# Mutating a minibinder against a Sel1 repeat protein

A lone tryptophan sits among the helices of this site on a Sel1 repeat family protein from a Gammaproteobacteria bacterium. Facing it is a 94-residue minibinder with three helices. The structures and effects on binding described here all come from computation, with no experiment behind them.

Target: MIFAEERSSTTQFELGQMFRKAEPRSKDFSKAAEWFTHSAEHGYRKAQFKIGVMYARGLGVKCDYVRAYAWLKIAAAQGSHRAIVYLKKLASKMQIDQLSRGHVLARYYYQTYVAAFAT

Starting binder: SKKSKDDDDDEFDRRLDDDDDDEPDDPPDNGEEPTEEELENMLNAMADVLSKMKVTSPKEKKRYKKWTRLYKMVARALRRKRRRRGGGGSSSSQ

Folding the sequences together gives this model.
Amino acid sequence: MIFAEERSSTTQFELGQMFRKAEPRSKDFSKAAEWFTHSAEHGYRKAQFKIGVMYARGLGVKCDYVRAYAWLKIAAAQGSHRAIVYLKKLASKMQIDQLSRGHVLARYYYQTYVAAFAT
Amino acid sequence: SKKSKDDDDDEFDRRLDDDDDDEPDDPPDNGEEPTEEELENMLNAMADVLSKMKVTSPKEKKRYKKWTRLYKMVARALRRKRRRRGGGGSSSSQ
């Protein structure tokens, strides 16, 4: 508990949730995306799903299907069923060059944010 | 031809607002420790959200307790990091 309380990935995820779920005057999707990104970069599957959907919808970030695909792909690779389902819909909206770039970026994200921590 | 996929995606998109996040997991504990500046920014952001909350329903009370606990955890982490900087604990990590 104390060790997990000091680690970045779960704390950053909860900060993303605070800004996403705040009342309208305090809600800030841009800050939510920032904190979810930090958490996703530390390998946290739930955050990878959240930031992926935010890029797909342009919530707090400029809509970017390539980045959305990459984050969702690595969340799916870590077992996120919601990411698997979402990827089907997202891919149907992407052009072939976007899909190609999405695959390349997903490999890079996996090596950088998942494989570096898996052992 | 798969016609219903758009409706399914809209439903899953709306689930971003669900508290339970239907995918329970043990988060990997592989994050870098936050810097002092990051912890300060976290506390300022949390204080802003907490000070503006209306806490009248049971759901709102539960959320406020959860976020207050998180605030205290981050505040404790900041105090510890400042002591390491100012104290004699020079490179003994862990």

Each variant is made from, and compared with, the working design, meaning the best so far. Mutations are always in the binder.

## Asp6→Lys/Ala45→Leu

Loop residue Asp6 has no lasting target contact, while Ala45 in helix 2 rests against target Phe19. The pair is expected to reduce affinity and is dropped. The variant cannot be placed reliably, though leucine may be too bulky beside the ring.

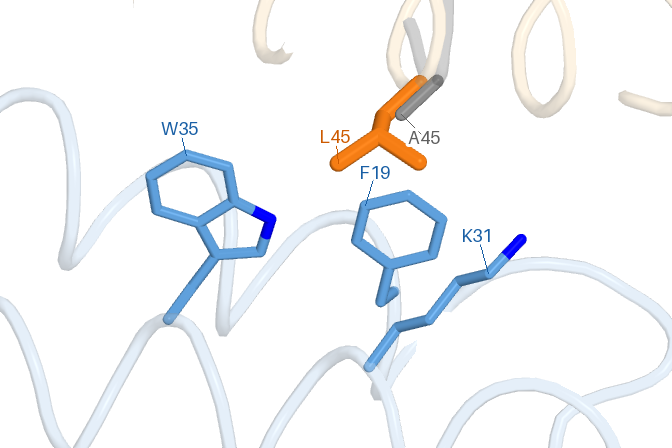
Ala45→Leu near target Phe19, Lys31 and Trp35, with the old side chain gray, the new one orange and target residues blue. The close-ups each come from a single predicted structure, whose polar contacts are dashed; the text goes by what most predictions agree on, which may be fewer bonds.

## Lys66→Phe/Leu70→Asp

In helix 3, Lys66 forms a salt bridge with target Glu14, and Leu70 lies against the same glutamate. Predicted affinity falls, so both originals stay. No dependable pose emerges, but removing a positive charge and adding a negative one plausibly turns attraction into repulsion.

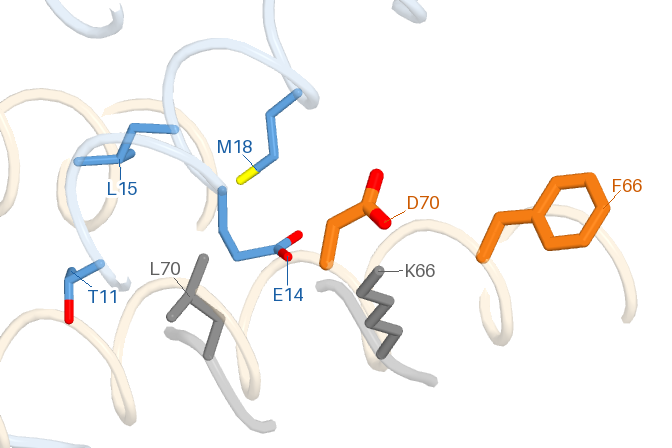
Lys66→Phe/Leu70→Asp laid onto the earlier pose, with target Thr11, Glu14, Leu15 and Met18.

## Val49→Gln

Val49 in helix 2 nestles against target Met18 and Phe19. This single mutation is expected to reduce affinity and is discarded. Its binding geometry is uncertain, but a longer, polar side chain probably suits these greasy neighbours poorly.

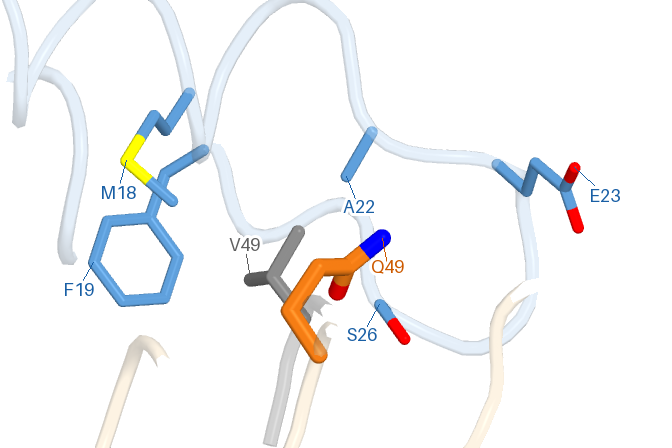
Val49→Gln laid onto the earlier pose, with target Met18, Phe19 and Ala22.

## Glu33→Asn/Ala45→Leu

Loop residue Glu33 grazes target Arg7 and Ser8, and Ala45 meets target Phe19. Expected affinity drops, and neither mutation is kept. The pose is unresolved. Leu45 is common to two weakened variants, which suggests crowding without isolating it.

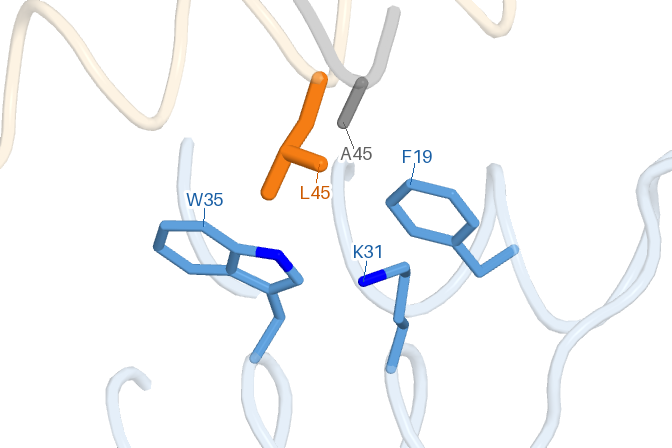
Ala45→Leu beside target Phe19, Lys31 and Trp35.

## Arg15→Phe/Asp22→Glu

In helix 1, Arg15 brushes target Lys50 and Arg82, while Asp22 has no regular partner. Predicted affinity is about unchanged, so the working design stands. Phe15 settles against target Phe49, Val85 and Tyr86, and Glu22 stays free. The contacts do not explain why the added packing brings no benefit.

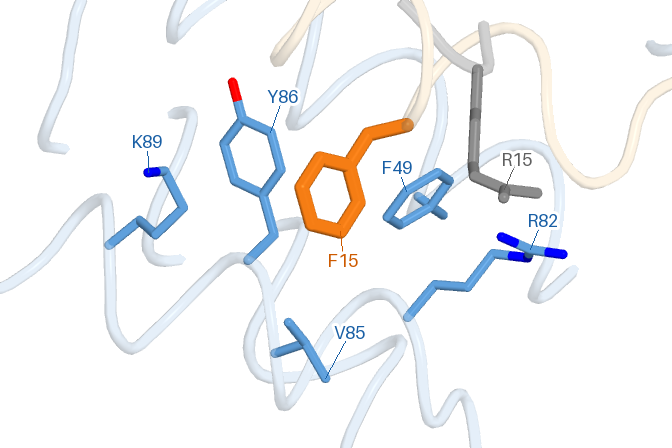
Arg15→Phe among target Phe49, Val85 and Tyr86.

## Glu33→Ile/Met53→Tyr

Both loop residues make only glancing contact: Glu33 with target Arg7 and Ser8, Met53 with target Glu23. Together the mutations are expected to enhance affinity, giving a new working design. Tyr53 lies against target Ala22, while Ile33 finds no steady partner. The ring may add useful packing, although either mutation could be responsible.

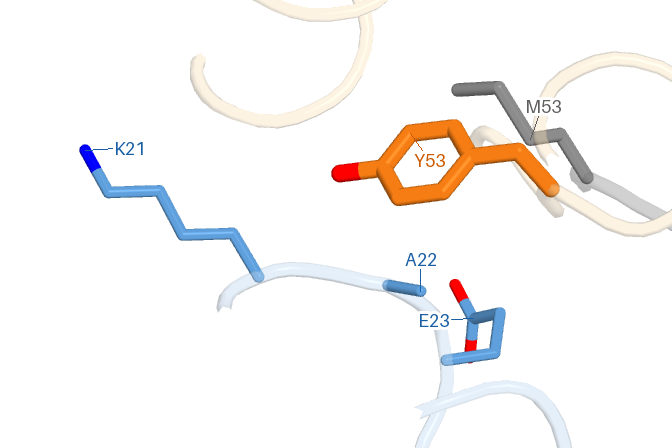
Met53→Tyr beside target Lys21, Ala22 and Glu23.

## Leu16→Tyr/Asp17→Gly

In helix 1, Leu16 touches target Tyr86 and hydrogen-bonds through its backbone to target Arg82. Asp17 forms salt bridges with target Arg20 and Lys50. The variant is expected to reduce affinity and is set aside. The pose shifts, with Tyr16 against target Arg82 and Val85 and Gly17 scarcely reaching that arginine. Lost salt bridges and glycine's tendency to loosen helices are plausible causes.

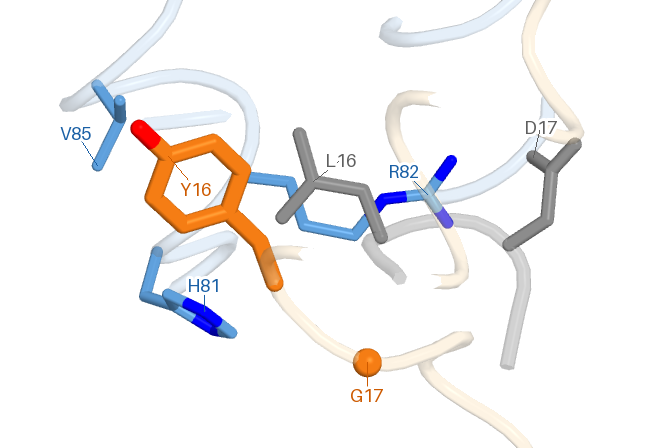
Leu16→Tyr/Asp17→Gly near target His81, Arg82 and Val85, with the old binder laid onto the new pose.

## Ala45→Thr

Ala45, against target Phe19, now changes alone. Lower affinity is predicted, so alanine stays. Thr45 still touches the ring, but binder loop contacts with target His81 and Glu6 disappear. Taken with the leucine variants, this suggests that there is little room for a larger side chain.

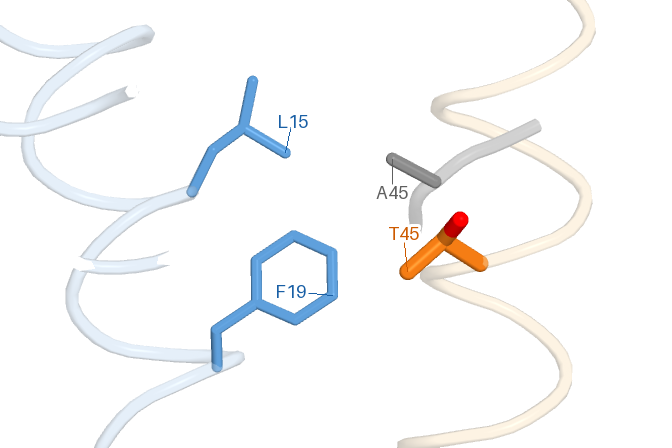
Ala45→Thr beside target Leu15 and Phe19.

## Asp29→Tyr/Gly31→Gln

In the loop after helix 1, Asp29 forms a salt bridge with target Arg7, which Gly31 only skims. Affinity is expected to hold level, and the pair is not adopted. Tyr29 hydrogen-bonds to that arginine and contacts target Ser9 and Gly43, while Gln31 remains peripheral. Binder Pro28 loses its packing, so gains and losses may cancel.

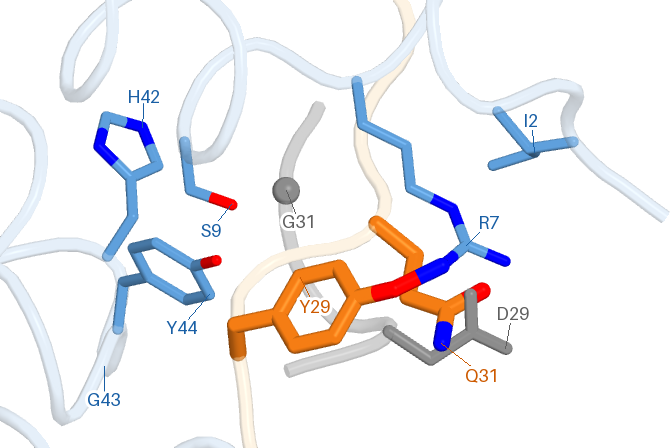
Asp29→Tyr/Gly31→Gln near target Arg7, Ser9 and Gly43, with the old binder laid onto the new pose.

## Phe12→Tyr/Glu60→Ala

Phe12 in helix 1 presses against target Val85, Tyr86 and Lys89, whereas Glu60 in helix 3 has no stable contact. This combination is expected to reduce affinity and is dropped. Neither new residue holds onto the target. The added hydroxyl may be awkward to bury in a largely nonpolar contact, though it is not tested alone.

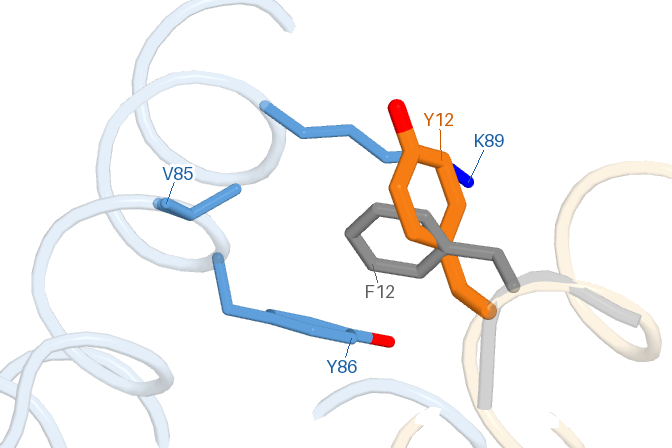
Phe12→Tyr with target Val85, Tyr86 and Lys89.

## Asp13→Met/Arg63→Tyr

Asp13 in helix 1 pairs with target Arg57, while Arg63 in helix 3 sits against the like-charged target Lys21. Modelled affinity hardly moves, and both originals remain. Met13 contacts target Tyr86 and Lys89, and Tyr63 hydrogen-bonds to target Lys21. Relief of repulsion perhaps offsets the lost salt bridge.

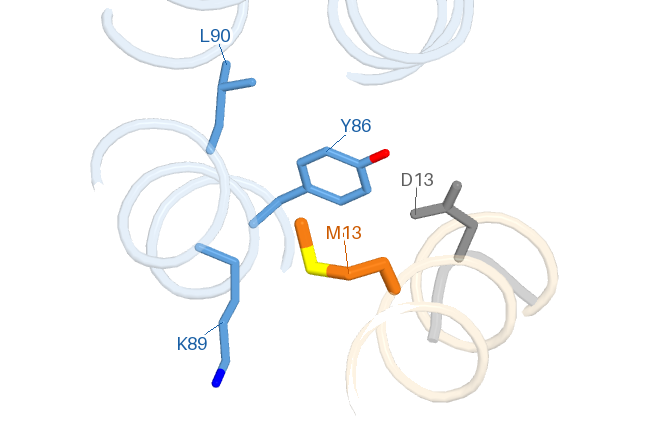
Asp13→Met near target Tyr86, Lys89 and Leu90, with the old binder laid onto the new pose.

## Leu16→Tyr/Val74→Asn

Leu16 contacts target Arg82 and Tyr86, and Val74 in helix 3 just reaches target Thr11. The prediction is enhanced affinity, and both mutations carry forward. Tyr16 lies against target Arg20, Lys50, Val53 and Met54, and Asn74 hydrogen-bonds to target Thr11. Either could help. Since Tyr16 also appears in a weakened variant, its accompanying mutation seems to matter.

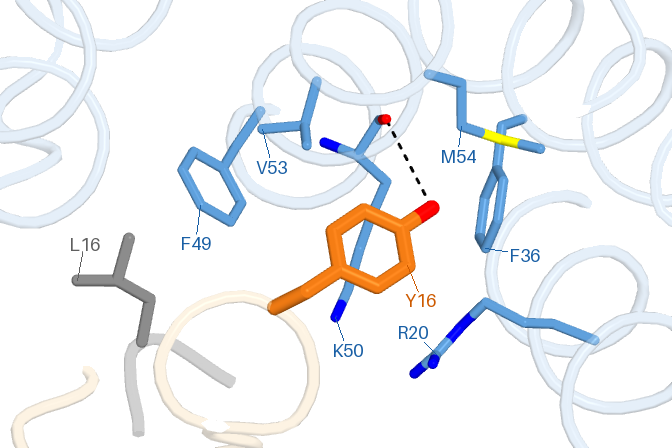
Leu16→Tyr near target Arg20, Lys50, Val53 and Met54, with the old binder laid onto the new pose.

## Glu32→Pro

Loop residue Glu32 touches and hydrogen-bonds to target His42. Proline is expected to enhance affinity and joins the working design. It still rests against the histidine, and its backbone now hydrogen-bonds to target Ser8. The ring restricts backbone motion and probably holds the loop in a suitable shape.

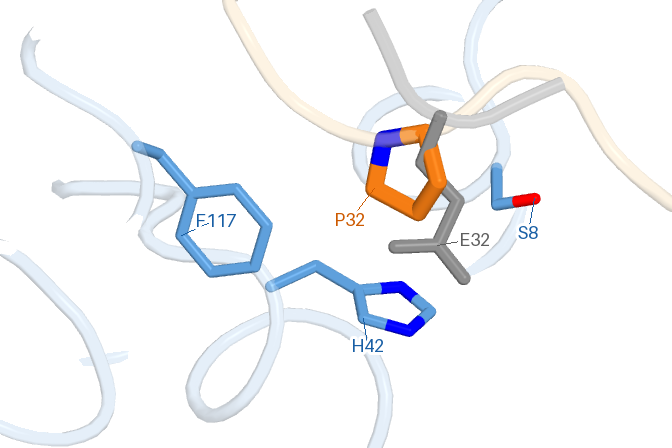
Glu32→Pro with target Ser8, His42 and Phe117.

## Glu23→Lys/Arg80→Glu

The binder's loop residue Glu23 forms a salt bridge with target Arg82, and Arg80 in helix 3 grazes target Glu5. Reversing both charges leaves expected affinity much the same, and neither reversal is kept. Both new residues lack steady contacts, suggesting that the old interactions contribute little.

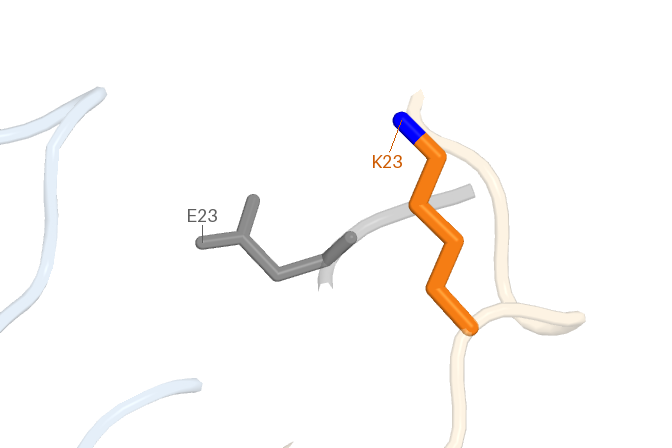
Glu23→Lys with the old binder laid onto the new pose and no target residue close enough to draw.

## Pro27→Asp/Met42→Tyr

Loop residue Pro27 leans on target Arg45, and Met42 in helix 2 sits among target Thr11, Leu15 and Trp35. Predicted affinity rises, making this the working design. Asp27 hydrogen-bonds to the backbone of target Arg45 and Lys46. Tyr42 keeps methionine's neighbours and adds a hydrogen bond to target Gln12. Either set of polar contacts could account for the gain.

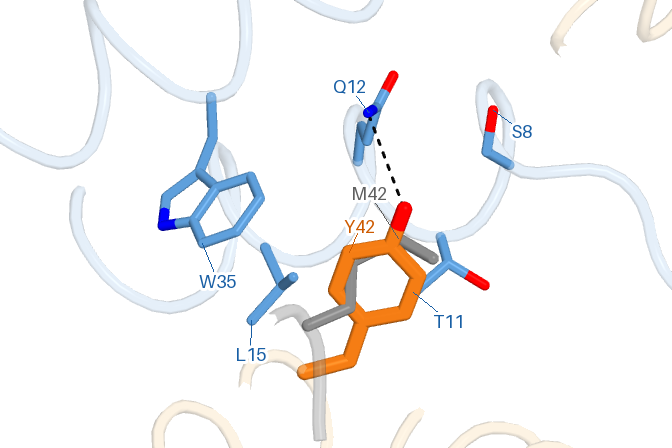
Met42→Tyr among target Thr11, Gln12, Leu15 and Trp35.

## Ser1→Ile/Tyr42→Ile

Terminal Ser1 has no persistent contact, while Tyr42 combines packing with its bond to target Gln12. These mutations are expected to reduce affinity and are discarded. Ile1 stays free. Ile42 touches target Thr11, Leu15 and Trp35 but loses the glutamine, and binder Asp27 loses its bonds to the target backbone. The missing hydrogen bonds are a likely cause.

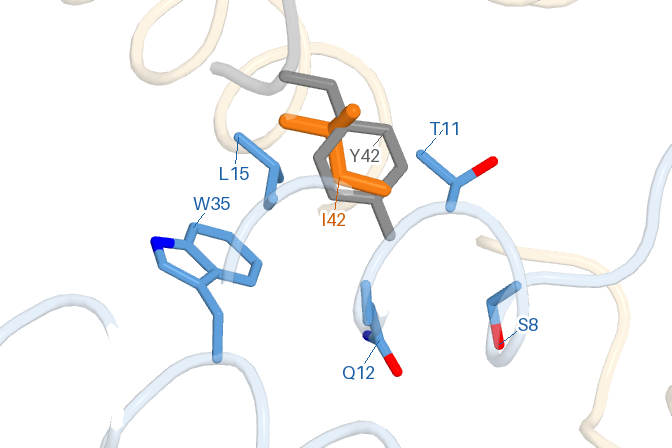
Tyr42→Ile among target Thr11, Gln12, Leu15 and Trp35.

## Asp9→Leu/Asp27→Glu

Asp9 in helix 1 pairs with target Lys93, and Asp27 bonds to the backbone of target Arg45 and Lys46. No appreciable change in affinity is expected, so the working design stays. Leu9 only brushes target Tyr86 and Lys89, while Glu27 reproduces the aspartate's contacts. Apparently either acid can serve there.

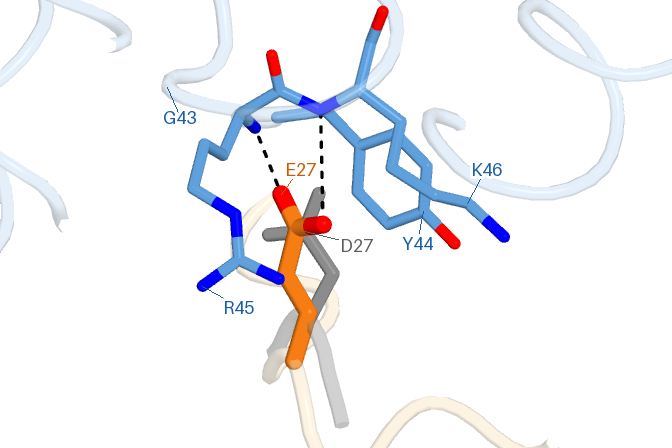
Asp27→Glu beside target Tyr44, Arg45 and Lys46.

## The final design and what the target wants

The best design is the one completed by Pro27→Asp/Met42→Tyr. It also carries Glu33→Ile/Met53→Tyr, Leu16→Tyr/Val74→Asn and Glu32→Pro, and it is expected to have far higher affinity than the starting binder.

Final binder: SKKSKDDDDDEFDRRYDDDDDDEPDDDPDNGPIPTEEELENYLNAMADVLSKYKVTSPKEKKRYKKWTRLYKMNARALRRKRRRRGGGGSSSSQ

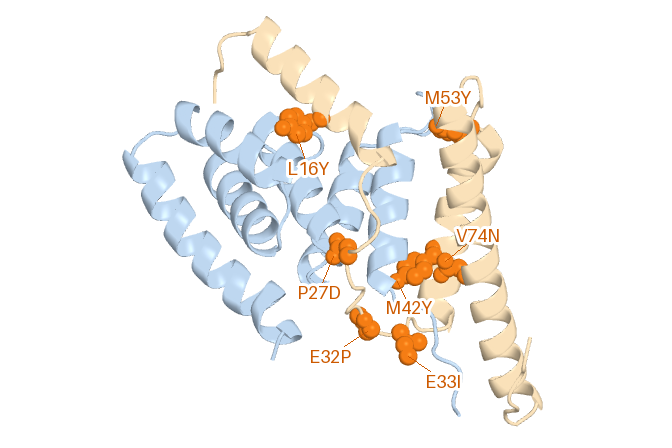
The final complex, with the target pale blue, the binder pale orange and side chains that differ from the start as orange spheres.

The final interface is modelled with confidence, although some contacts have moved. Binder Tyr16 now lies against target Arg82, and binder Tyr53 is no longer among the steady contacts, so their earlier packing deserves caution.

The predictions favor a hydrophobic face on binder helix 2, with small Ala45 and nonpolar Met46 and Val49 covering target Leu15, Met18 and Phe19. Beside them, binder Tyr42 supplies both a ring for target Trp35 and a hydrogen bond for target Gln12. On binder helix 1, Phe12 offers a nonpolar ring to target Val85 and Tyr86.

Around this packing, the models favor matched polar groups: binder Asp17 opposite target Arg20, binder Lys66 opposite target Glu14, and binder Asn74 beside target Thr11. In the binder's loop they favor proline at position 32 and accept either acid at 27.

The clearest things to avoid are a larger residue at binder position 45 and glutamine at 49. Paired mutations also argue, less directly, against tyrosine at 12, glycine at 17, isoleucine at 42 and an acid facing target Glu14.